Researcher: How does this nanobody sit on its target, a STAS domain-containing protein from Flavobacterium?

Starting design: QVQLQESGGGLVQAGGSLRLSCAVSGSKFIILGMDWYRQAPGKQRELVASLSSNGRTKYADSVKGRFTITRDNAKNTVYLQMNSLKPEDTAVYYCHAEVMVLSRGPSIGDYWGQGTQVTVSS

Target: MRTRVLTLKPLVMSLKITCNSEIYEINGNMGAQNINSVVNYFHSLINTHPKRIQILFEKDQEIDRICVRALYLLYKKAVSEHVVFQIFSKSKKIEKMFKDEKINHILRKVNL

Structure prediction before any mutation:
């Protein structure tokens, strides 16, 4: 495991990713306008073989169906690379979209 | 379904230049990375240039300073600008992409073009 790395990612379009204590907080809706940037960011990160990547979706965020599929593929890639990849959501809308795609098994409960 | 199509190969004199293009077509895909490989007669296919998902490039030592890989995201096209060509650059050049396909039954896969011949005469 890399020692803690704090990385700040500037706003890309309508979505902001910030890193705090190995948690990547997603602020903004994830959809067609930013899917390529988000996917390429995390795909590249997985290929550096960190021990763990944690993604947190904040309250009242939305995600479309295609983006849920992309996150699922990133999860599978991380597993194959022996990278722990955990997705947490404070957004009920996001939880519902994961459930609708039958991918909610990769969501972790947020401890608040 | 995702397909890759190379173009821009041909015959050129030593010292000349060519630009190869590789266009990715299909629906509901994200390109994760793109590479150029080449294969000379009787030799193994070798990596020439790579462009990773974060924009980082790598080049084979034999082409550094002469070849440049670039990408046009709007056209889903990668280019290989080949300058100062030498007879030893003669090969079939192949485009490769790692692509995330986001249709039902989503997957990540490796896709190859058919190749384009580059011949450099003395």
């Amino acid at each position: 495991m890399r020692t803690r790395v704090l990385t700040l990612k500037p706003l890309v379009m309508s979505l902001k990713i910030t890193c705090n204590s190995e948690i990547y907080e997603i602020n903004g809706n994830m959809g067609a306008q930013n899917i390529n940037s988000v996917v390429n960011y995390f795909h590249s990160l997985i290929n550096t073989h960190p021990k763990r990547i944690q993604i947190l979706f904040e309250k009242d965020q939305e995600i479309d169906r295609i983006c849920v599929r992309a996150l699922y593929l990133l999860y599978k890639k991380a597993v194959s690379e022996h990278v722990v990849f955990q997705i947490f959501s404070k957004s009920k809308k996001i939880e519902k979209m994961f459930k609708d795609e039958k991918i909610n098994h990769i969501l972790r409960k947020v401890n608040l | 379904q995702v397909q890759l199509q190379e173009s821009g190969g041909g015959l050129v004199q030593a010292g000349g230049s060519l630009r190869l293009s590789c266009a990715v077509s299909g629906s509901k895909f994200i390109i994760l990375g793109m590479d150029w490989y080449r294969q000379a007669p009787g030799k193994q296919r070798e990596l020439v240039a790579s462009l990773s998902s974060n924009g980082r490039t790598k080049y084979a030592d034999s082409v550094k300073g002469r070849f440049t890989i670039t990408r046009d995201n709007a056209k889903n096209t990668v280019y290989l600008q080949m300058n100062s060509l030498k007879p030893e650059d003669t090969a079939v050049y192949y485009c490769h992409a790692e692509v995330m396909v986001l249709s039902r039954g989503p997957s990540i896969g490796d896709y190859w073009g058919q190749g384009t011949q580059v011949t450099v005469s003395s």

Modeller: It lies against a helical surface. In the binder's CDR1, Ile30 rests on target Ile35, Asn36 and Val39, while CDR2 meets target Asn40, His43 and Ser44. CDR3 covers a largely hydrophobic patch around target Ala70 and Leu73. All structures and outcomes here are computed, with no experimental check.

Researcher: Binder Ile31 grazes target Asn40, while binder Ser53 lies against it and hydrogen-bonds to target His43. Does I31H/S53N weaken the interaction?

Modeller: Yes, it is predicted to weaken greatly, with no reliable pose. Either substitution could disturb the fit near target Asn40.

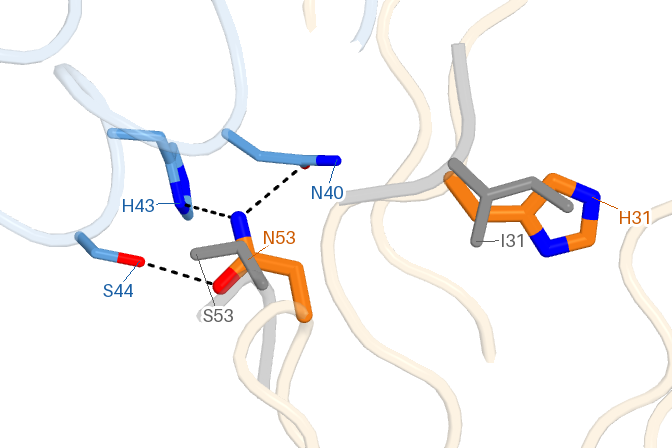
I31H/S53N near target Asn40, His43 and Ser44, with old side chains gray, new ones orange and target residues blue. Throughout, dashed lines are the polar contacts of just the one model drawn; the discussion ignores those that don't recur across predictions.

Researcher: Binder Gly105 has no stable target contact. Should I worry about G105R?

Modeller: No, predicted binding improves, making this the current lead. The arginine finds no steady partner, but binder Ser103 gains a backbone hydrogen bond to target Arg69. Replacing flexible glycine may steady CDR3.

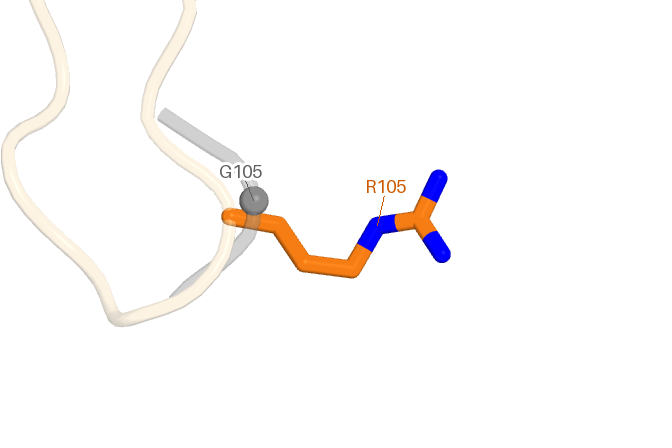
G105R, with no target residue close enough to draw.

Researcher: Binder Met100 contacts target Val39, Ala70, Leu73 and Leu74. Binder Leu102 meets target Ala70 and Arg69, with a backbone hydrogen bond to the latter. Which way does affinity move with M100L/L102F?

Modeller: Sharply downward in the prediction, leaving no dependable pose. Branched leucine or bulky phenylalanine may fit this patch poorly despite being hydrophobic.

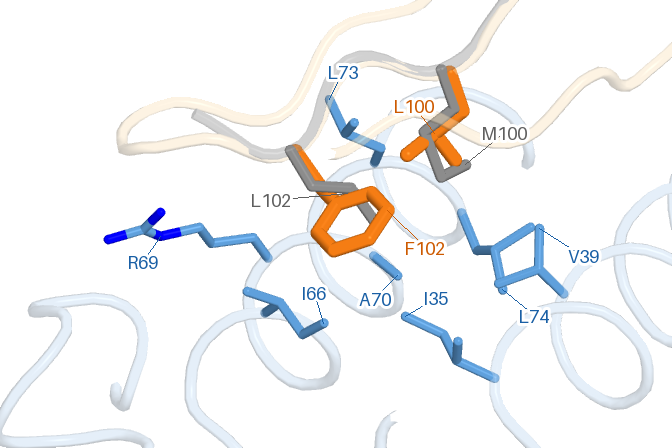
M100L/L102F laid onto the earlier pose, near target Val39, Arg69, Ala70 and Leu73.

Researcher: Binder Ser53 meets target Asn40 and His43, binder Arg104 brushes target Arg69, and binder Pro106 rests on target Arg69 and Leu73. Does S53L/R104W/P106W weaken binding?

Modeller: Yes, modelled binding weakens. Binder Leu53 keeps target Asn40 but cannot hydrogen-bond to His43, which bonds to binder Glu98 instead. Binder Trp104 has no steady partner, and Trp106 adds target Tyr72. Binder Leu102 and Ser103 lose their backbone bonds to target Arg69, suggesting a shifted loop.

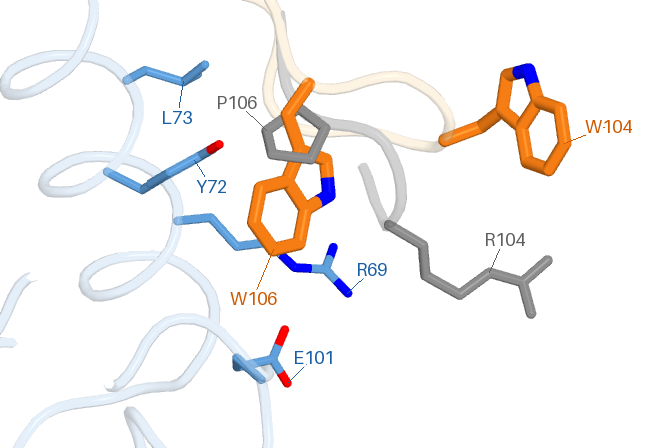
R104W/P106W near target Arg69, Tyr72 and Leu73.

Researcher: Binder Val101 only skims target Leu73. Is V101I cause for concern?

Modeller: No, predicted binding is about the same, and the current lead stays. Isoleucine skims the same residue, so its extra carbon seems to add little.

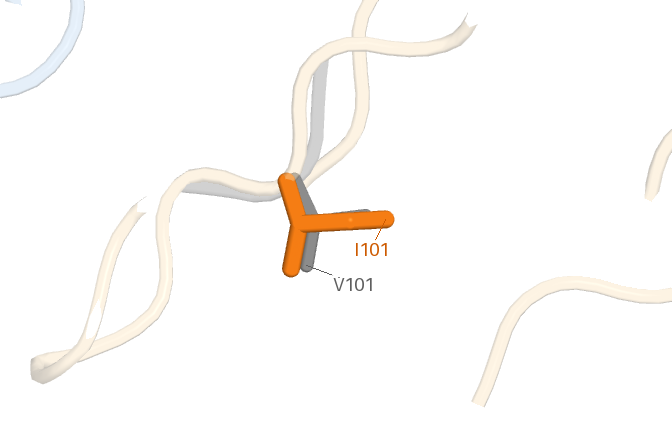
V101I, with no target residue within drawing range.

Researcher: Where does affinity go with V101I/L102W, which also replaces the leucine against target Arg69 and Ala70?

Modeller: Far downward, by prediction, with no trustworthy pose. Since V101I alone is neutral, the large tryptophan is the likelier cause.

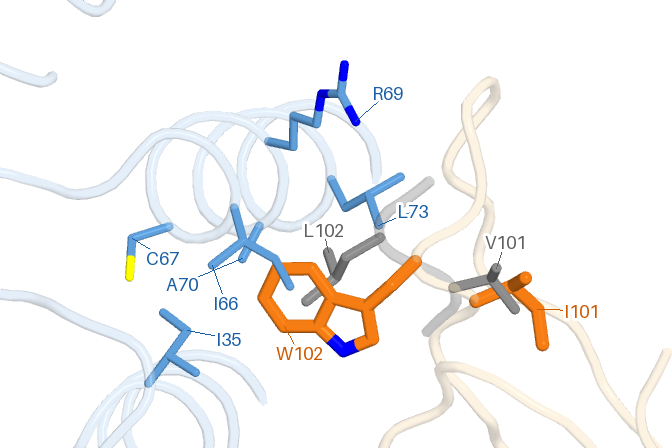
V101I/L102W near target Ile66, Arg69, Ala70 and Leu73.

Researcher: Binder Ile108 leans on target Leu73. Does I108L loosen the interaction?

Modeller: No, the computed interaction is essentially unaffected, and the mutation is not kept. Leucine reaches target Leu73 and Lys77, while binder Asn54 and Glu98 gain hydrogen bonds to target Ser44 and His43, respectively. Extra contacts need not improve a candidate.

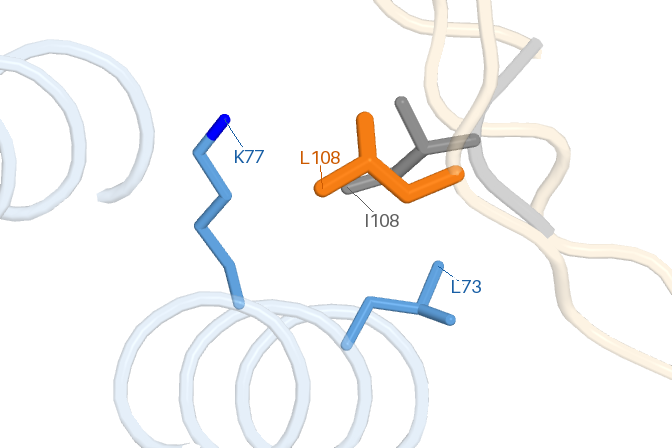
I108L beside target Leu73 and Lys77.

Researcher: Binder Ile30 covers target Ile35, Asn36 and Val39, and binder Glu98 now grazes target His43 and Lys77. Should I fear I30K/E98D?

Modeller: Yes, binding is predicted to worsen severely, with no clear placement. Lysine may put a charge on a hydrophobic patch, while the shorter aspartate may fall short of target Lys77.

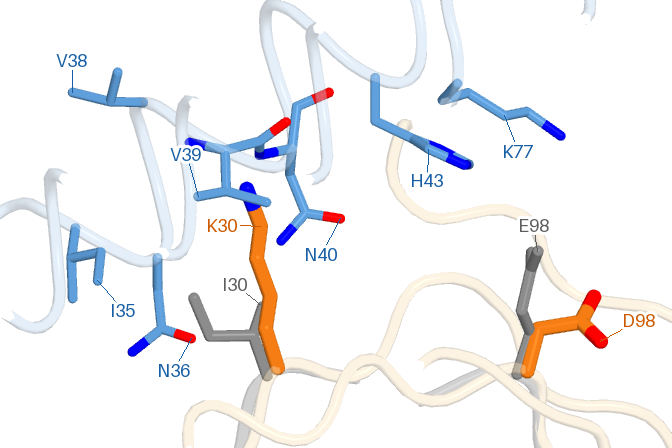
I30K/E98D laid onto the earlier pose, near target Ile35, Val39, His43 and Lys77.

Researcher: Which way does I31F move affinity, given binder Ile31's light touch on target Asn40?

Modeller: Downward, in the prediction. Phenylalanine touches that residue just as lightly, so the contacts don't explain the loss.

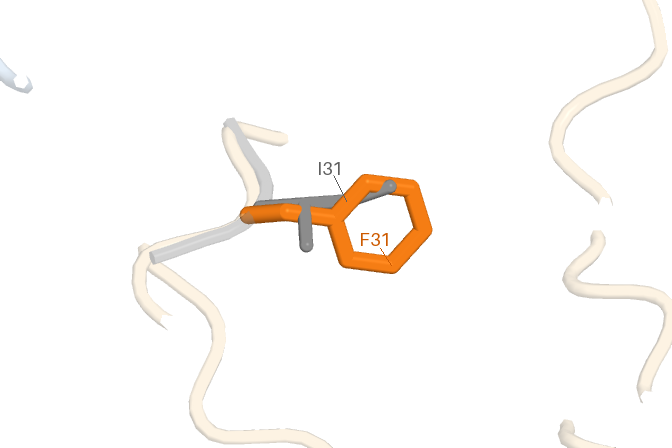
I31F, with no target residue near enough to show.

Researcher: Binder Leu102 sits against target Arg69 and Ala70, and binder Arg104 brushes that arginine. Does L102F/R104K weaken binding?

Modeller: Yes, predicted binding weakens. The phenylalanine meets target Ile66, Arg69 and Ala70, the lysine has no steady partner, and binder Glu98 bonds to target His43. However, target Arg69 loses its backbone bonds from binder positions 102 and 103 and its contact with binder Pro106. The ring may displace the loop.

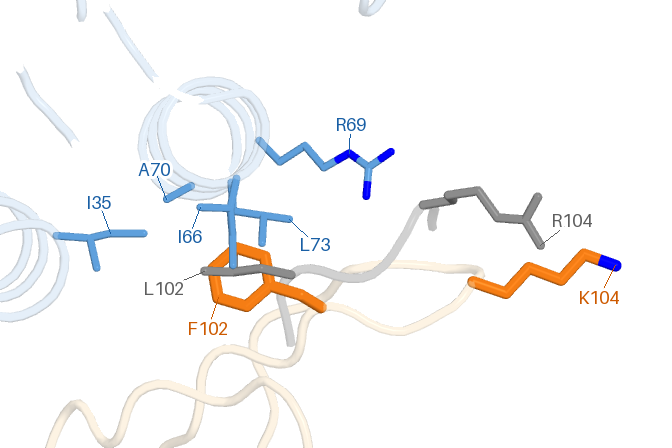
L102F/R104K near target Ile66, Arg69 and Ala70.

Researcher: Should I worry about L102Y, at that same spot against target Arg69 and Ala70?

Modeller: Yes, expected binding is much worse, and no convincing pose emerges. Tyrosine's bulk and polar hydroxyl probably suit this site poorly.

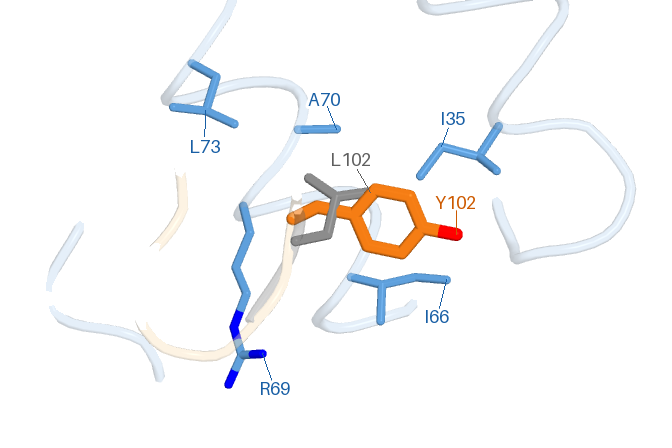
L102Y near target Ile66, Arg69 and Ala70.

Researcher: Binder Asn54 rests on target Ser44, and binder Ser107 skims target Leu73. Where does N54P/S107V take affinity?

Modeller: Upward, by prediction, and this candidate becomes the current lead. Proline only grazes target Ser44, valine still skims target Leu73, and binder Ser53 loses its hydrogen bond to target His43. The contacts don't explain the gain, though either mutation might stiffen its loop.

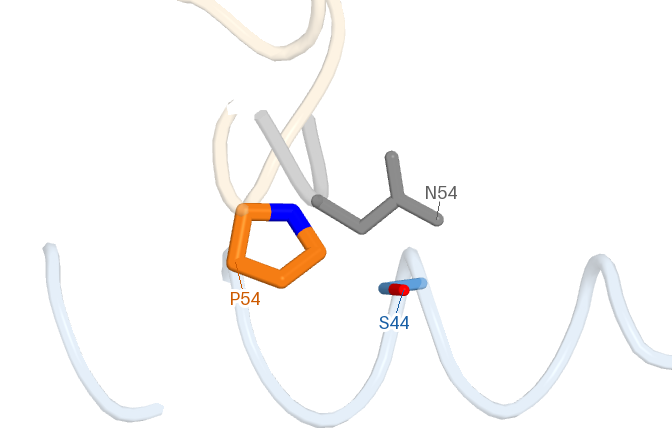
N54P beside target Ser44.

Researcher: Binder Glu98 now forms a salt bridge with target Lys77, while binder Arg104 sits near the like-charged target Arg69. Does E98G/R104P weaken the interaction?

Modeller: Yes, drastically in the prediction, leaving the pose uncertain. Losing the salt bridge or forcing proline into the loop may outweigh any relief of repulsion.

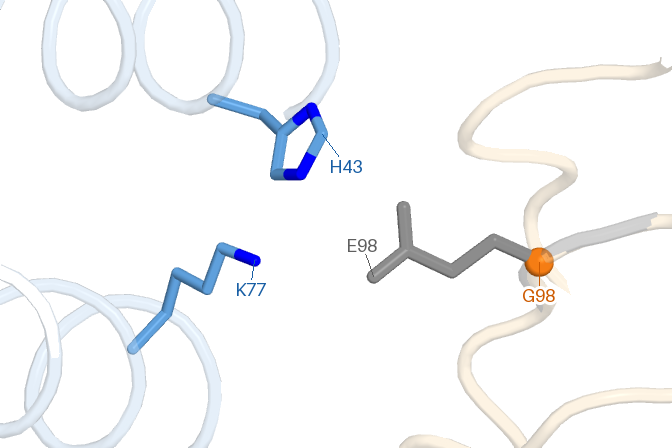
E98G laid onto the earlier pose, near target His43 and Lys77.

Researcher: Binder Lys28 touches target Ile66 near Arg69, and binder Ile108 leans on target Leu73. Might K28D/I108A damage binding?

Modeller: Yes, predicted binding falls steeply, with no reliable pose. Aspartate could complement target Arg69 yet suit Ile66 poorly, and alanine may leave target Leu73 less covered.

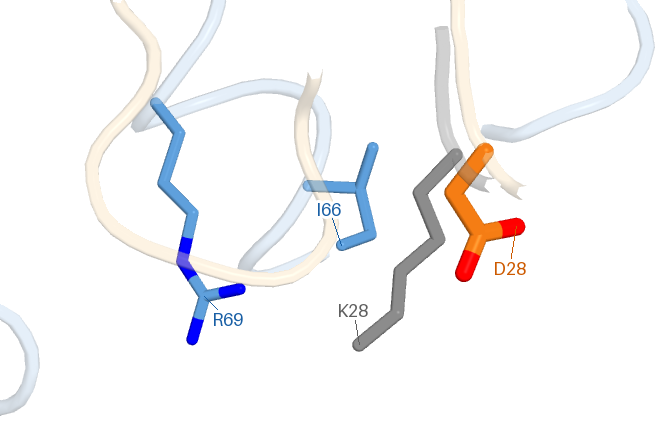
K28D laid onto the earlier pose, near target Ile66 and Arg69.

Researcher: Binder Pro106 now nestles against target Arg69, Tyr72 and Leu73. Which direction does affinity take with P106I?

Modeller: Steeply downward, as modelled, without a settled pose. Proline's compact ring probably shapes a turn that fits this surface.

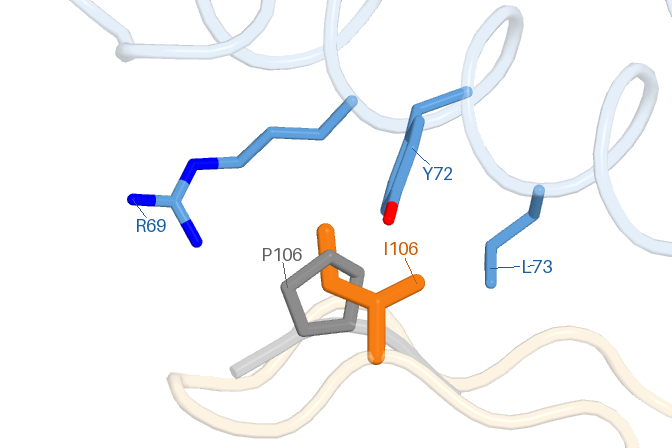
P106I near target Arg69, Tyr72 and Leu73.

Researcher: Binder Leu102 currently contacts target Ile66, Arg69 and Ala70. Does L102E weaken binding?

Modeller: Yes, predicted binding is far weaker, with no credible placement. Despite target Arg69's positive charge, the site seems too hydrophobic for a carboxylate.

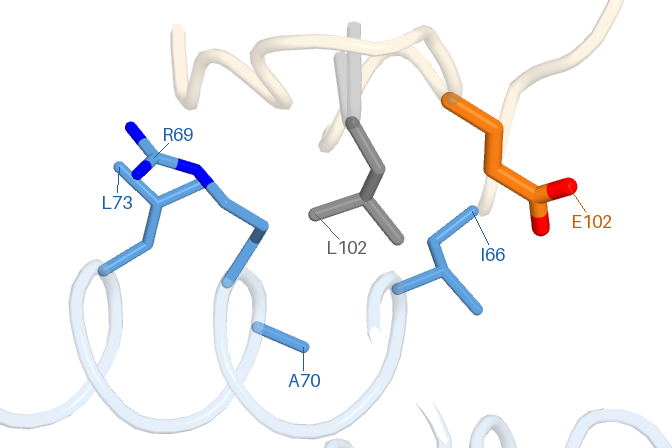
L102E near target Ile66, Arg69, Ala70 and Leu73.

Researcher: Binder Met100 lies among target Val39, Ala70, Leu73 and Leu74, and binder Ser103 has its backbone bond to target Arg69. Should M100I/S103Y worry me?

Modeller: Yes, computed binding deteriorates greatly, and the pose is unresolved. Branched isoleucine may not fit where flexible methionine does, or tyrosine may disturb the loop.

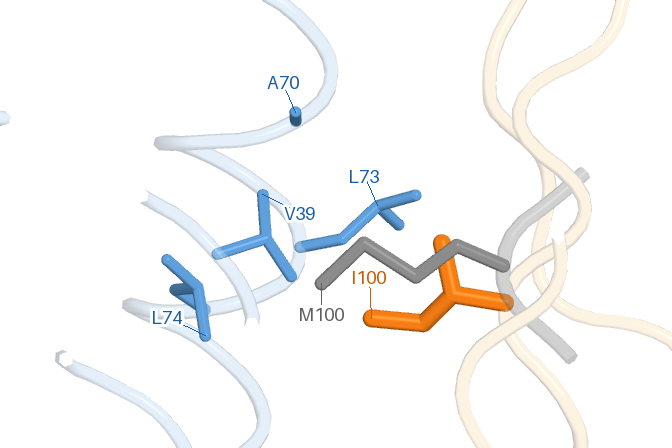
M100I near target Val39, Ala70, Leu73 and Leu74.

Researcher: Binder Lys28 meets target Ile66 near Arg69, binder Gly55 has no steady contact, and binder Val101 skims target Leu73. Where does affinity move with K28I/G55D/V101I?

Modeller: Upward in the prediction, making this the current lead. Binder Ile28 keeps target Ile66, binder Asp55 has no stable partner, and Ile101 still skims target Leu73. Binder Ser53 stops resting on target Asn40. Removing a positive charge near target Arg69 plausibly helps, though no candidate isolates K28I.

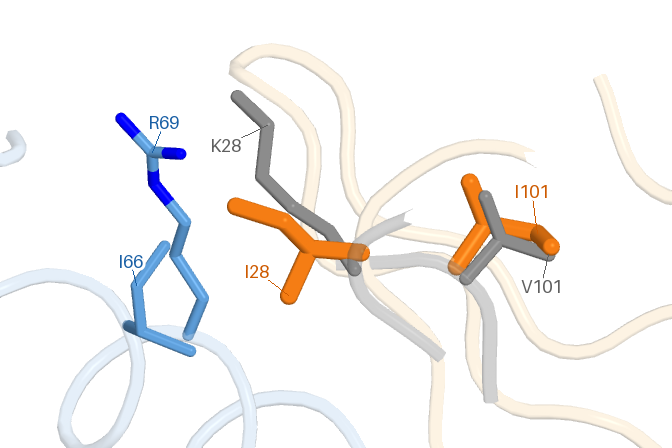
K28I/V101I with target Ile66 and Arg69.

Researcher: Which design is best overall, and what does this target want?

Modeller: The best carries K28I/N54P/G55D/V101I/G105R/S107V. It is predicted to bind far better than the start, with moderate confidence in its interface.

Final design: QVQLQESGGGLVQAGGSLRLSCAVSGSIFIILGMDWYRQAPGKQRELVASLSSPDRTKYADSVKGRFTITRDNAKNTVYLQMNSLKPEDTAVYYCHAEVMILSRRPVIGDYWGQGTQVTVSS

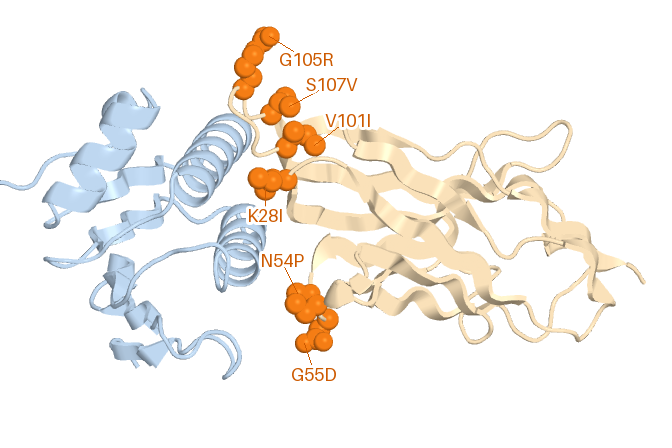
The final complex, with target pale blue, binder pale orange and side chains changed from the start as orange spheres.

Modeller: The predictions favor hydrophobic side chains of modest size. Binder Ile28 covers target Ile66, binder Ile30 covers target Ile35 and Val39, and binder Leu32 meets target His43. In CDR3, they favor flexible Met100, aliphatic Leu102, rigid Pro106 and hydrophobic Ile108 along the target stretch from Ile66 to Leu74. Backbone hydrogen bonds from binder Leu102 and Ser103 hold target Arg69, and acidic binder Glu98 pairs with target Lys77.

The clearest things to avoid in the binder are aromatic or acidic residues at 102, isoleucine at 106 and phenylalanine at 31. Charges at 28 or 30, branching at 100 and shorter side chains at 98 or 108 also look unfavorable, though that evidence comes only from combined mutations.